Researcher: The target is a BolA family transcriptional regulator from Cellvibrionales: MVSVEQSILNALTILKPRYVDLRNESSMHSVPDLSETHFKLTIVSDDFEGKRHVERHQLVYGLLSDQLSGPVHALSMTTFTLDEWTRNNRDIAKSPRCISGSP

The starting design is an 88-residue minibinder: GNSPEYIIGPARIIEKGDKVQIIALGYFDLETLPKGEIPEVLVFAFIVPKSITSPEDIINYIEKNYPEEAKYEDGDEHLKALKRKLSQ

Backbone model:
Amino acid sequence: MVSVEQSILNALTILKPRYVDLRNESSMHSVPDLSETHFKLTIVSDDFEGKRHVERHQLVYGLLSDQLSGPVHALSMTTFTLDEWTRNNRDIAKSPRCISGSP
Amino acid sequence: GNSPEYIIGPARIIEKGDKVQIIALGYFDLETLPKGEIPEVLVFAFIVPKSITSPEDIINYIEKNYPEEAKYEDGDEHLKALKRKLSQ
């Protein structure tokens, strides 16, 4: 039996994402503890190139229809192409190996 | 944190047996989004019995059965926008 989080990640593999960050944000809302009803998704995929943001979001939620018809009540998402992601994160050292960064 | 106007995008109604799934997209108004900011989209998913057909009754059902999502970010502008969309 896979968790709701893992089920979402599995569905997104169709987009061959270069990066996925999926966080359970249910505890930030008035819901029972350990709920899997509210998620925040950051996803980087080449399949978003040339698409307006509404088109990207429709692509993603189409893949998550089963999860959205069941346990997930709300999903916040931010979509990037690789180029957008690189520009957005060039000042953030997220790699554990490069905490202090190299110039 | 920014304060762009929150807008519900296209609503989809997907039949699932004796229930319907209503998927509504909420996102910042792109015209008011500060330059260089990446838009964030919020997708709401509500499962409503097929027997509930009027937009008013659908919104009332959502408010009762999805209270956290009905008051998302302490507002109800997304439900007002959804009601308008369902009435089209």

How does it sit on the target?

Modeller: It has no reliable placement. All the structures and binding effects we discuss are computed predictions, not measurements. Each step changes the binder and is compared with the template, meaning the best design so far.

Researcher: What does L30->E do, in a binder loop?

Modeller: The predicted effect is strongly positive, and this becomes the template. Glutamate forms a salt bridge with target R52, rests against and hydrogen-bonds to H53, and bonds to the backbone of H53 and V54. Leucine cannot make these polar links, which probably help locate the binder at the start of this target helix.

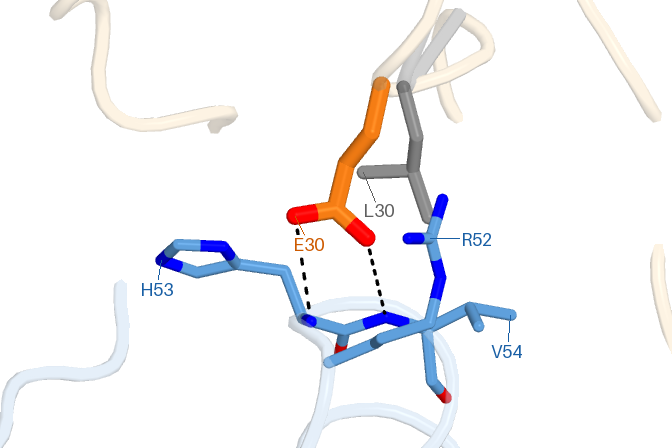
L30->E near target R52, H53 and V54, with the old binder overlaid on the new pose, the old side chain gray, the new orange and the target residues blue. Dashes in these pictures mark polar contacts in a single prediction; the text counts only contacts that most of the models share.

Researcher: And Q21->E, in strand 3, together with E30->L?

Modeller: The pair is predicted to be highly deleterious. No dependable pose remains. Glutamate 30 is gone, as is the glutamine that touched target S69 and hydrogen-bonded to the L68 backbone. Either loss could matter.

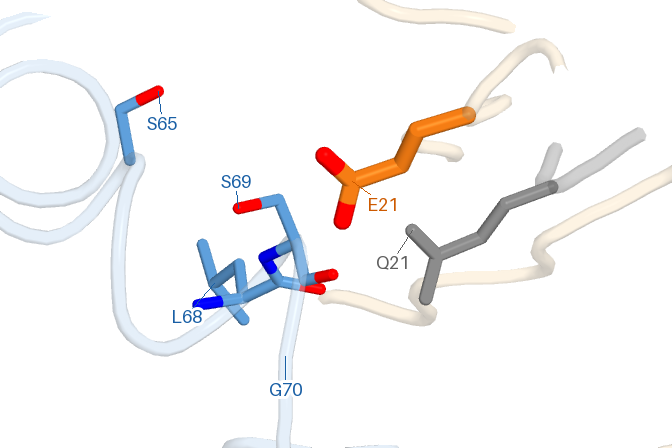
Q21->E beside target S65, L68, S69 and G70.

Researcher: What about the loop changes A11->L and Y72->M?

Modeller: The modelled interaction gets stronger, so both enter the template. Alanine 11 only grazed target Y61, and leucine finds no lasting contact. Methionine keeps tyrosine's packing against target H29 and A74 but drops H38, while binder P10 loses target Q58 and Y61. These contacts don't explain the gain, and neither change can be credited alone.

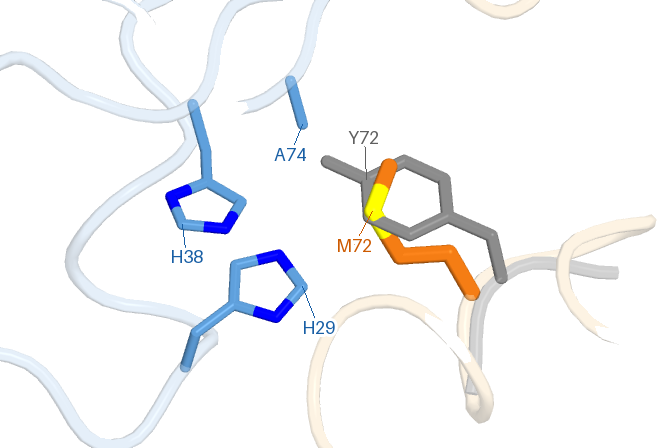
Y72->M with target H29, H38 and A74.

Researcher: How does E30->Y fare with V41->Q, in strand 4?

Modeller: It underperforms badly in silico. Tyrosine gives up glutamate's hold on target H53. Glutamine keeps the backbone pairing with target M77 and adds a hydrogen bond to H57, but loses valine's packing against M77. Both sites may contribute.

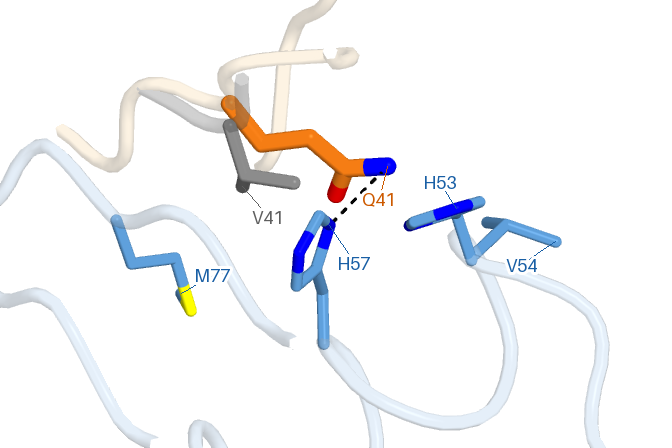
V41->Q among target H53, V54, H57 and M77.

Researcher: Suppose Q21->N comes with F44->N, in strand 4.

Modeller: The predicted effect is negative. Asparagine 21 still bonds to the target's L68 backbone but no longer rests on S69. Where phenylalanine packed against target A74, asparagine 44 only brushes H73 and A74. The shorter side chains probably leave a looser fit.

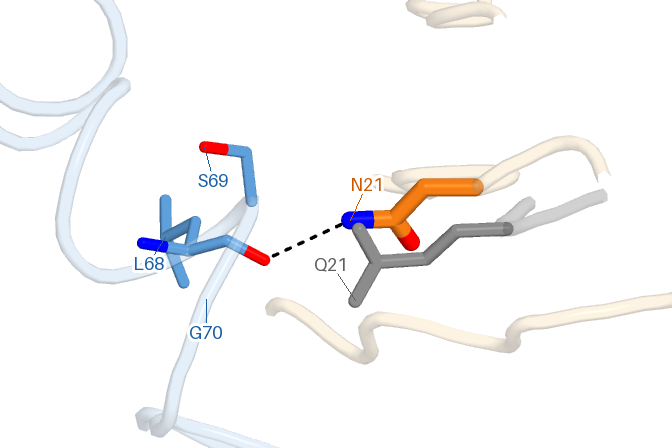
Q21->N next to target L68, S69 and G70.

Researcher: What happens with E30->L alone?

Modeller: The modelled interaction gets weaker. Leucine still lies against target H53, but the hydrogen bonds to that residue disappear. A new bond from binder R12 to the target's S65 backbone apparently doesn't compensate.

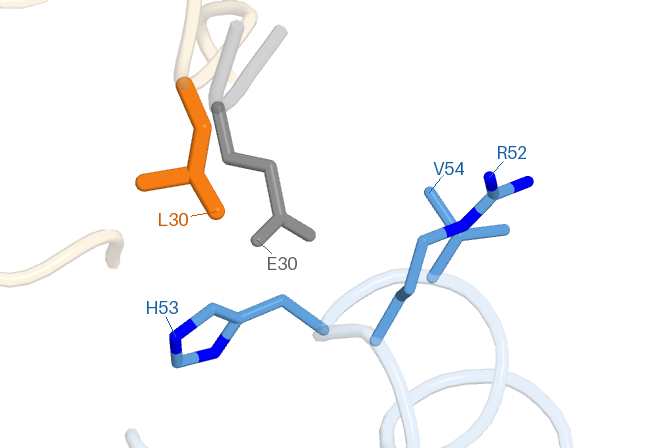
E30->L beside target R52, H53 and V54.

Researcher: And P39->L, in a loop, with V43->E, in strand 4?

Modeller: Together they are predicted to be strongly deleterious. Leucine touches target H53 as proline did. Glutamate retains the backbone bond to target L75 and the contact with Y61, but loses L68. A charge in this hydrophobic patch is a plausible cost, though the step doesn't isolate it.

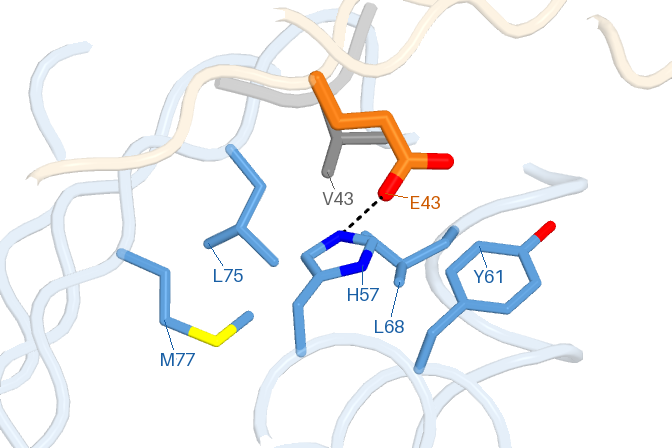
V43->E among target H57, Y61, L68, L75 and M77.

Researcher: What does reversing a charge with E30->R do?

Modeller: The modelled interaction gets much weaker. Arginine makes no persistent contact, so both the packing and the hydrogen bonds at target H53 vanish. Repulsion from target R52 may explain why it fares worse than leucine.

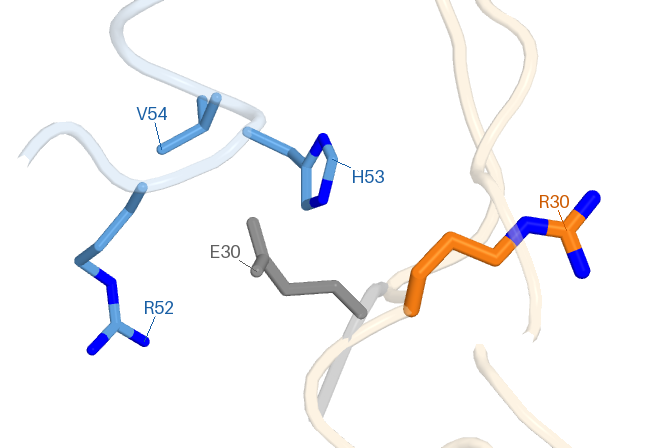
E30->R near target R52, H53 and V54.

Researcher: How about V41->F?

Modeller: It is predicted to be neutral, and the template keeps valine. The ring preserves the contacts with target H57 and M77 and also reaches H53 and V54. Touching more of the target brings no evident advantage here.

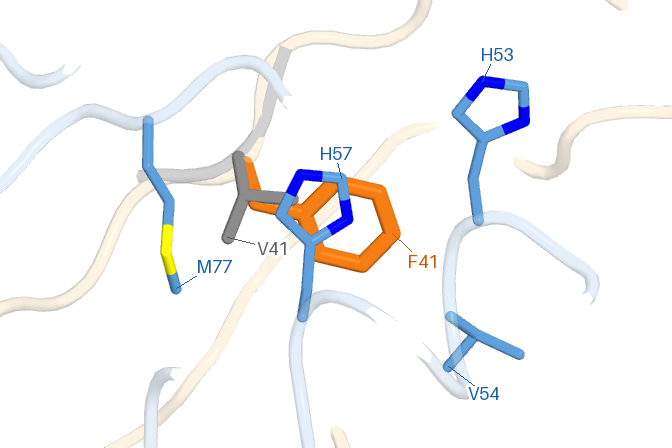
V41->F with target H53, V54, H57 and M77.

Researcher: And adding a hydroxyl, with F44->Y?

Modeller: That underperforms in silico. Either ring lies against target A74, but with tyrosine, binder M72 loses its own contact there. The hydroxyl may disturb the neighbouring packing.

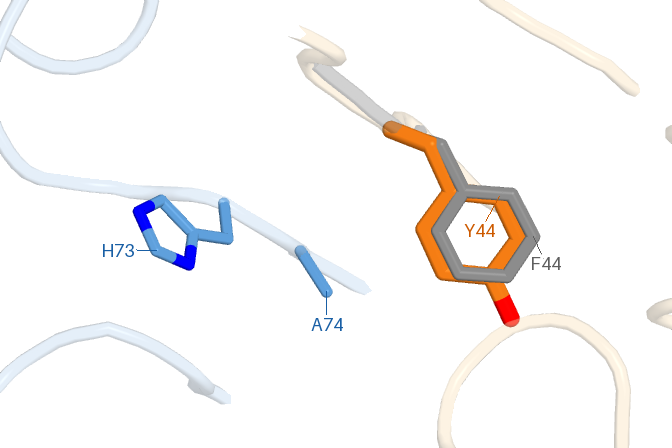
F44->Y beside target H73 and A74.

Researcher: What comes of E30->T?

Modeller: The modelled interaction is about unchanged, so the template stays. Threonine touches target H53 without glutamate's hydrogen bonds. Elsewhere, binder E40 gains a salt bridge to target K40, and binder Y66 and E69 engage target H73 as binder A45 stops packing there. Those gains may offset the losses.

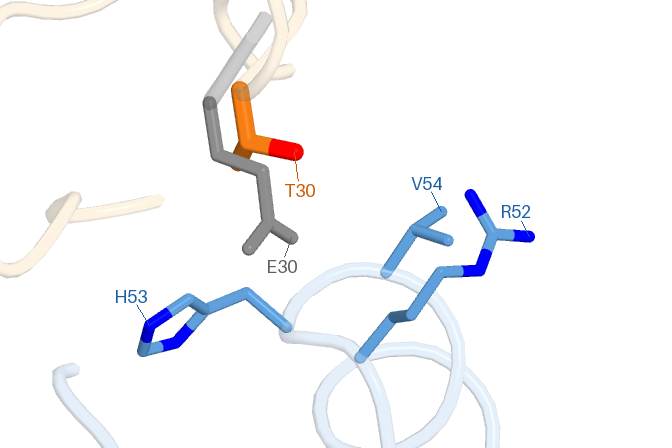
E30->T near target R52, H53 and V54.

Researcher: What about R12->A, in strand 2?

Modeller: The predicted effect is strongly negative. Arginine's long side chain lay against target Y61, which alanine scarcely reaches. Binder V43 also loses Y61, binder I23 loses target S69, and binder E30 loses a hydrogen bond to target H53. That spread suggests arginine helps seat the wider interface.

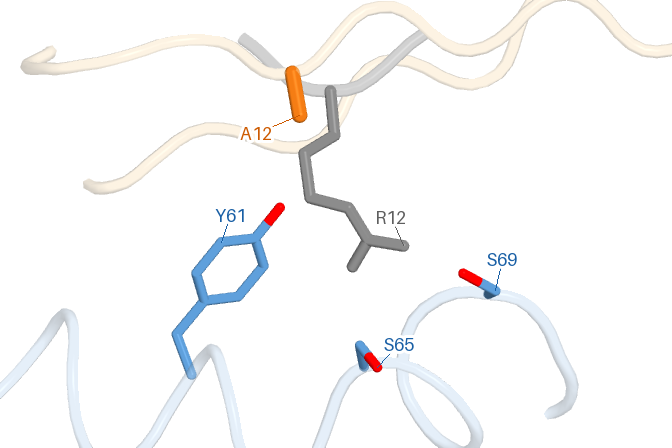
R12->A with target Y61, S65 and S69.

Researcher: How does A45->W do, in strand 4?

Modeller: It underperforms by a wide margin in silico. Tryptophan keeps alanine's contacts with target H73, adds packing against V72, and bonds to the L68 and V72 backbones. However, binder Q21 switches its bond from target L68 to S69, binder K16 loses its bond to S69, and binder E68 leaves target H29. The bulky ring seems to displace useful contacts.

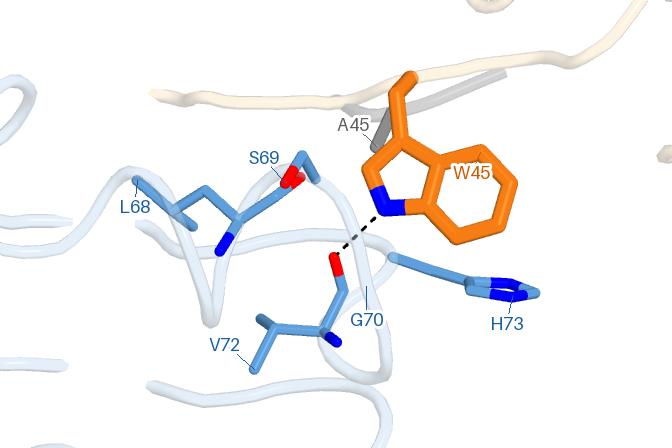
A45->W among target L68, S69, V72 and H73.

Researcher: And L42->A with F44->P, in that same strand?

Modeller: The modelled interaction gets far weaker, and the binder's placement becomes uncertain. The side chains that covered target S76 and A74 are gone. Proline also lacks a backbone NH and may distort the strand, though the two effects can't be separated.

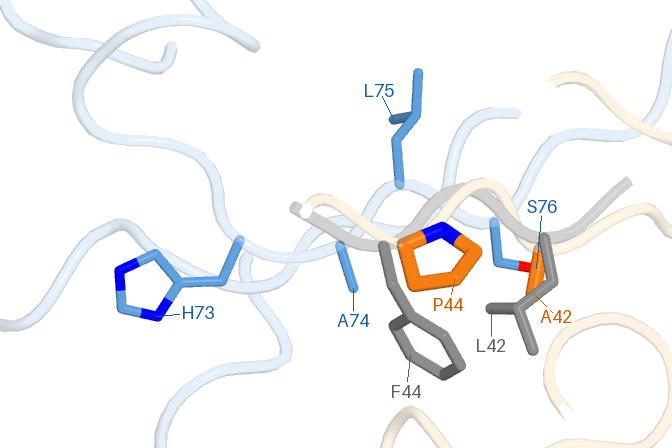
L42->A and F44->P along target H73, A74, L75 and S76.

Researcher: What if P39->L is paired with V41->E?

Modeller: That is predicted to be very deleterious. Position 39 still touches target H53. Glutamate, like glutamine earlier, hydrogen-bonds to target H57 but stops packing against M77. Binder F44 and M72 also lose target A74 and H29, respectively. Position 41 may suit nonpolar residues, but both polar variants come with a second change.

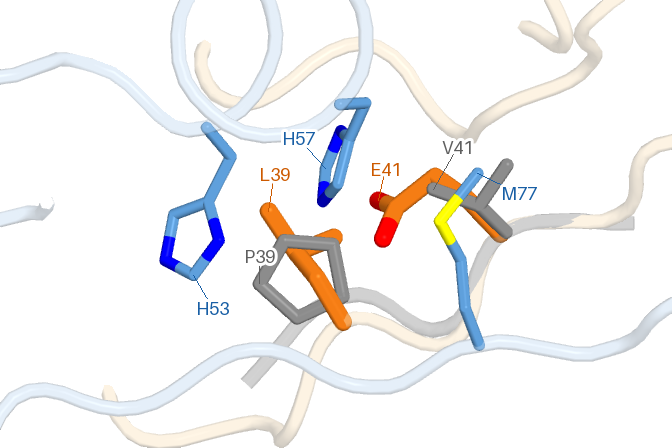
V41->E and P39->L near target H53, H57 and M77.

Researcher: What does the loop change I38->K do?

Modeller: Its predicted effect is negative. Isoleucine rested against target H53, T78 and F80, whereas lysine keeps only F80. Binder A45 also loses its packing against target H73. A branched hydrophobic residue probably fits better than a flexible, charged one.

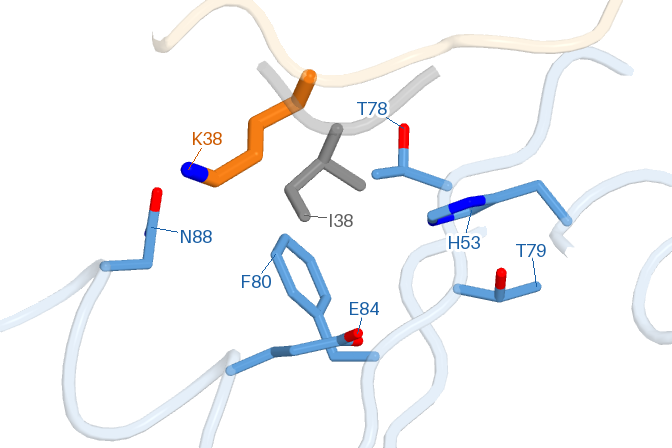
I38->K with target H53, T78 and F80.

Researcher: And V41->A?

Modeller: It outperforms the template in silico and replaces it. Alanine keeps the contact with target H57 and the backbone bond to M77, while giving up packing against M77. Binder L25 now reaches target Q58, so the smaller residue may let the surfaces settle together. Lost M77 packing alone is thus unlikely to explain the polar variants' results.

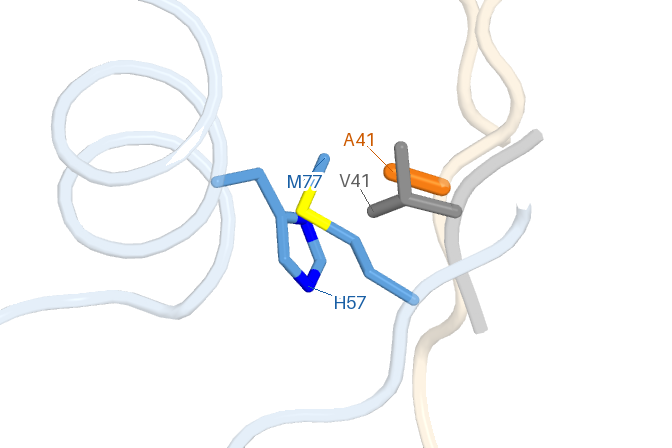
V41->A beside target H57 and M77.

Researcher: How about I23->H, in strand 3?

Modeller: The modelled interaction gets weaker. Histidine retains isoleucine's contacts with target Y61, L68 and S69 and adds a bond to the L68 backbone. Yet binder R12 and I14 stop packing against target S65 and S69, respectively. The polar ring may unsettle its neighbours.

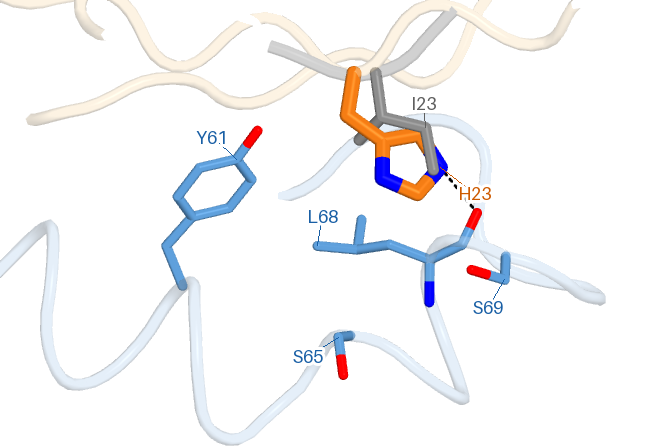
I23->H among target Y61, S65, L68 and S69.

Researcher: And D74->N, in a loop?

Modeller: It is predicted to be neutral and isn't carried forward. Neither side chain holds a contact with the target, which may be why the charge matters little. Binder E40 gains packing and a hydrogen bond with target S76, without clear benefit.

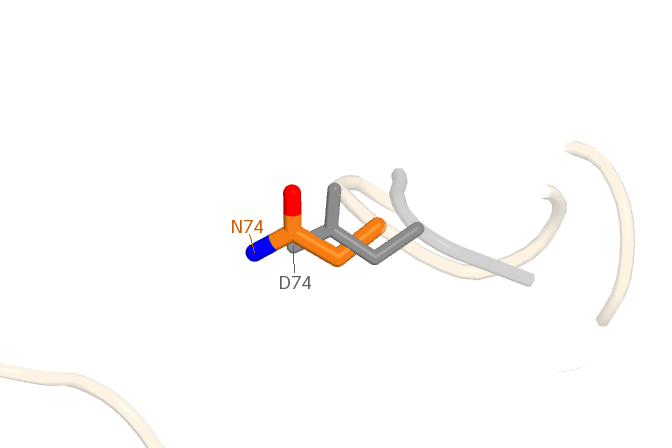
D74->N, with no target residue close enough to be drawn.

Researcher: Which design ranks highest overall?

Modeller: The one carrying A11->L, L30->E, V41->A and Y72->M. It far outperforms the start in silico and has a confidently predicted interface: GNSPEYIIGPLRIIEKGDKVQIIALGYFDEETLPKGEIPEALVFAFIVPKSITSPEDIINYIEKNYPEEAKMEDGDEHLKALKRKLSQ

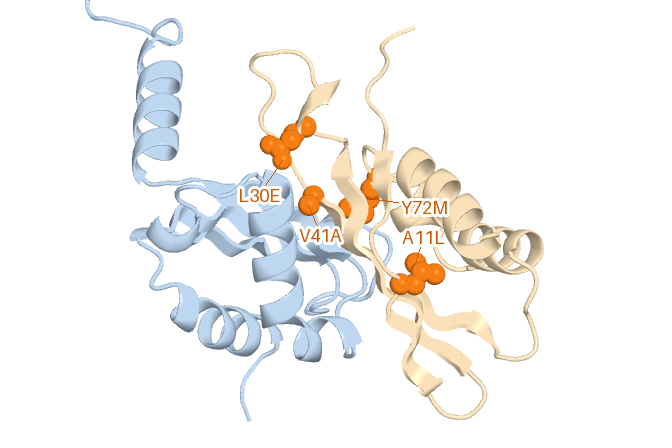
The final complex, with the target pale blue, the binder pale orange and side chains that differ from the start as orange spheres.

Researcher: So what does this target want from a binder?

Modeller: The predictions favor a strand paired with the target's own, through backbone bonds from binder positions 41, 43 and 45 to target M77, L75 and H73. Its side chains are best kept nonpolar: alanine at 41, although larger hydrophobic residues fit, leucine at 42, valine at 43, phenylalanine at 44 and alanine at 45.

They also favor covering target Y61 with the long side chain of binder R12 and hydrophobic I23 and L25, while binder I14, K16 and Q21 meet target S69. Near target R52 and H53, they favor an acidic loop, with binder E30 supplying hydrogen bonds and E31 the salt bridge in the final model, though threonine at 30 does about as well. At the edges, binder I38 rests against target F80, and binder M72 against target H29 and A74.

The predictions argue against arginine or leucine at binder position 30, alanine at 12, histidine at 23, lysine at 38, tyrosine at 44 and tryptophan at 45. Paired changes also cast doubt on polar residues at 41 and 43, and on proline at 44. An added hydrogen bond is no guarantee of stronger predicted binding, especially when neighbouring contacts are lost.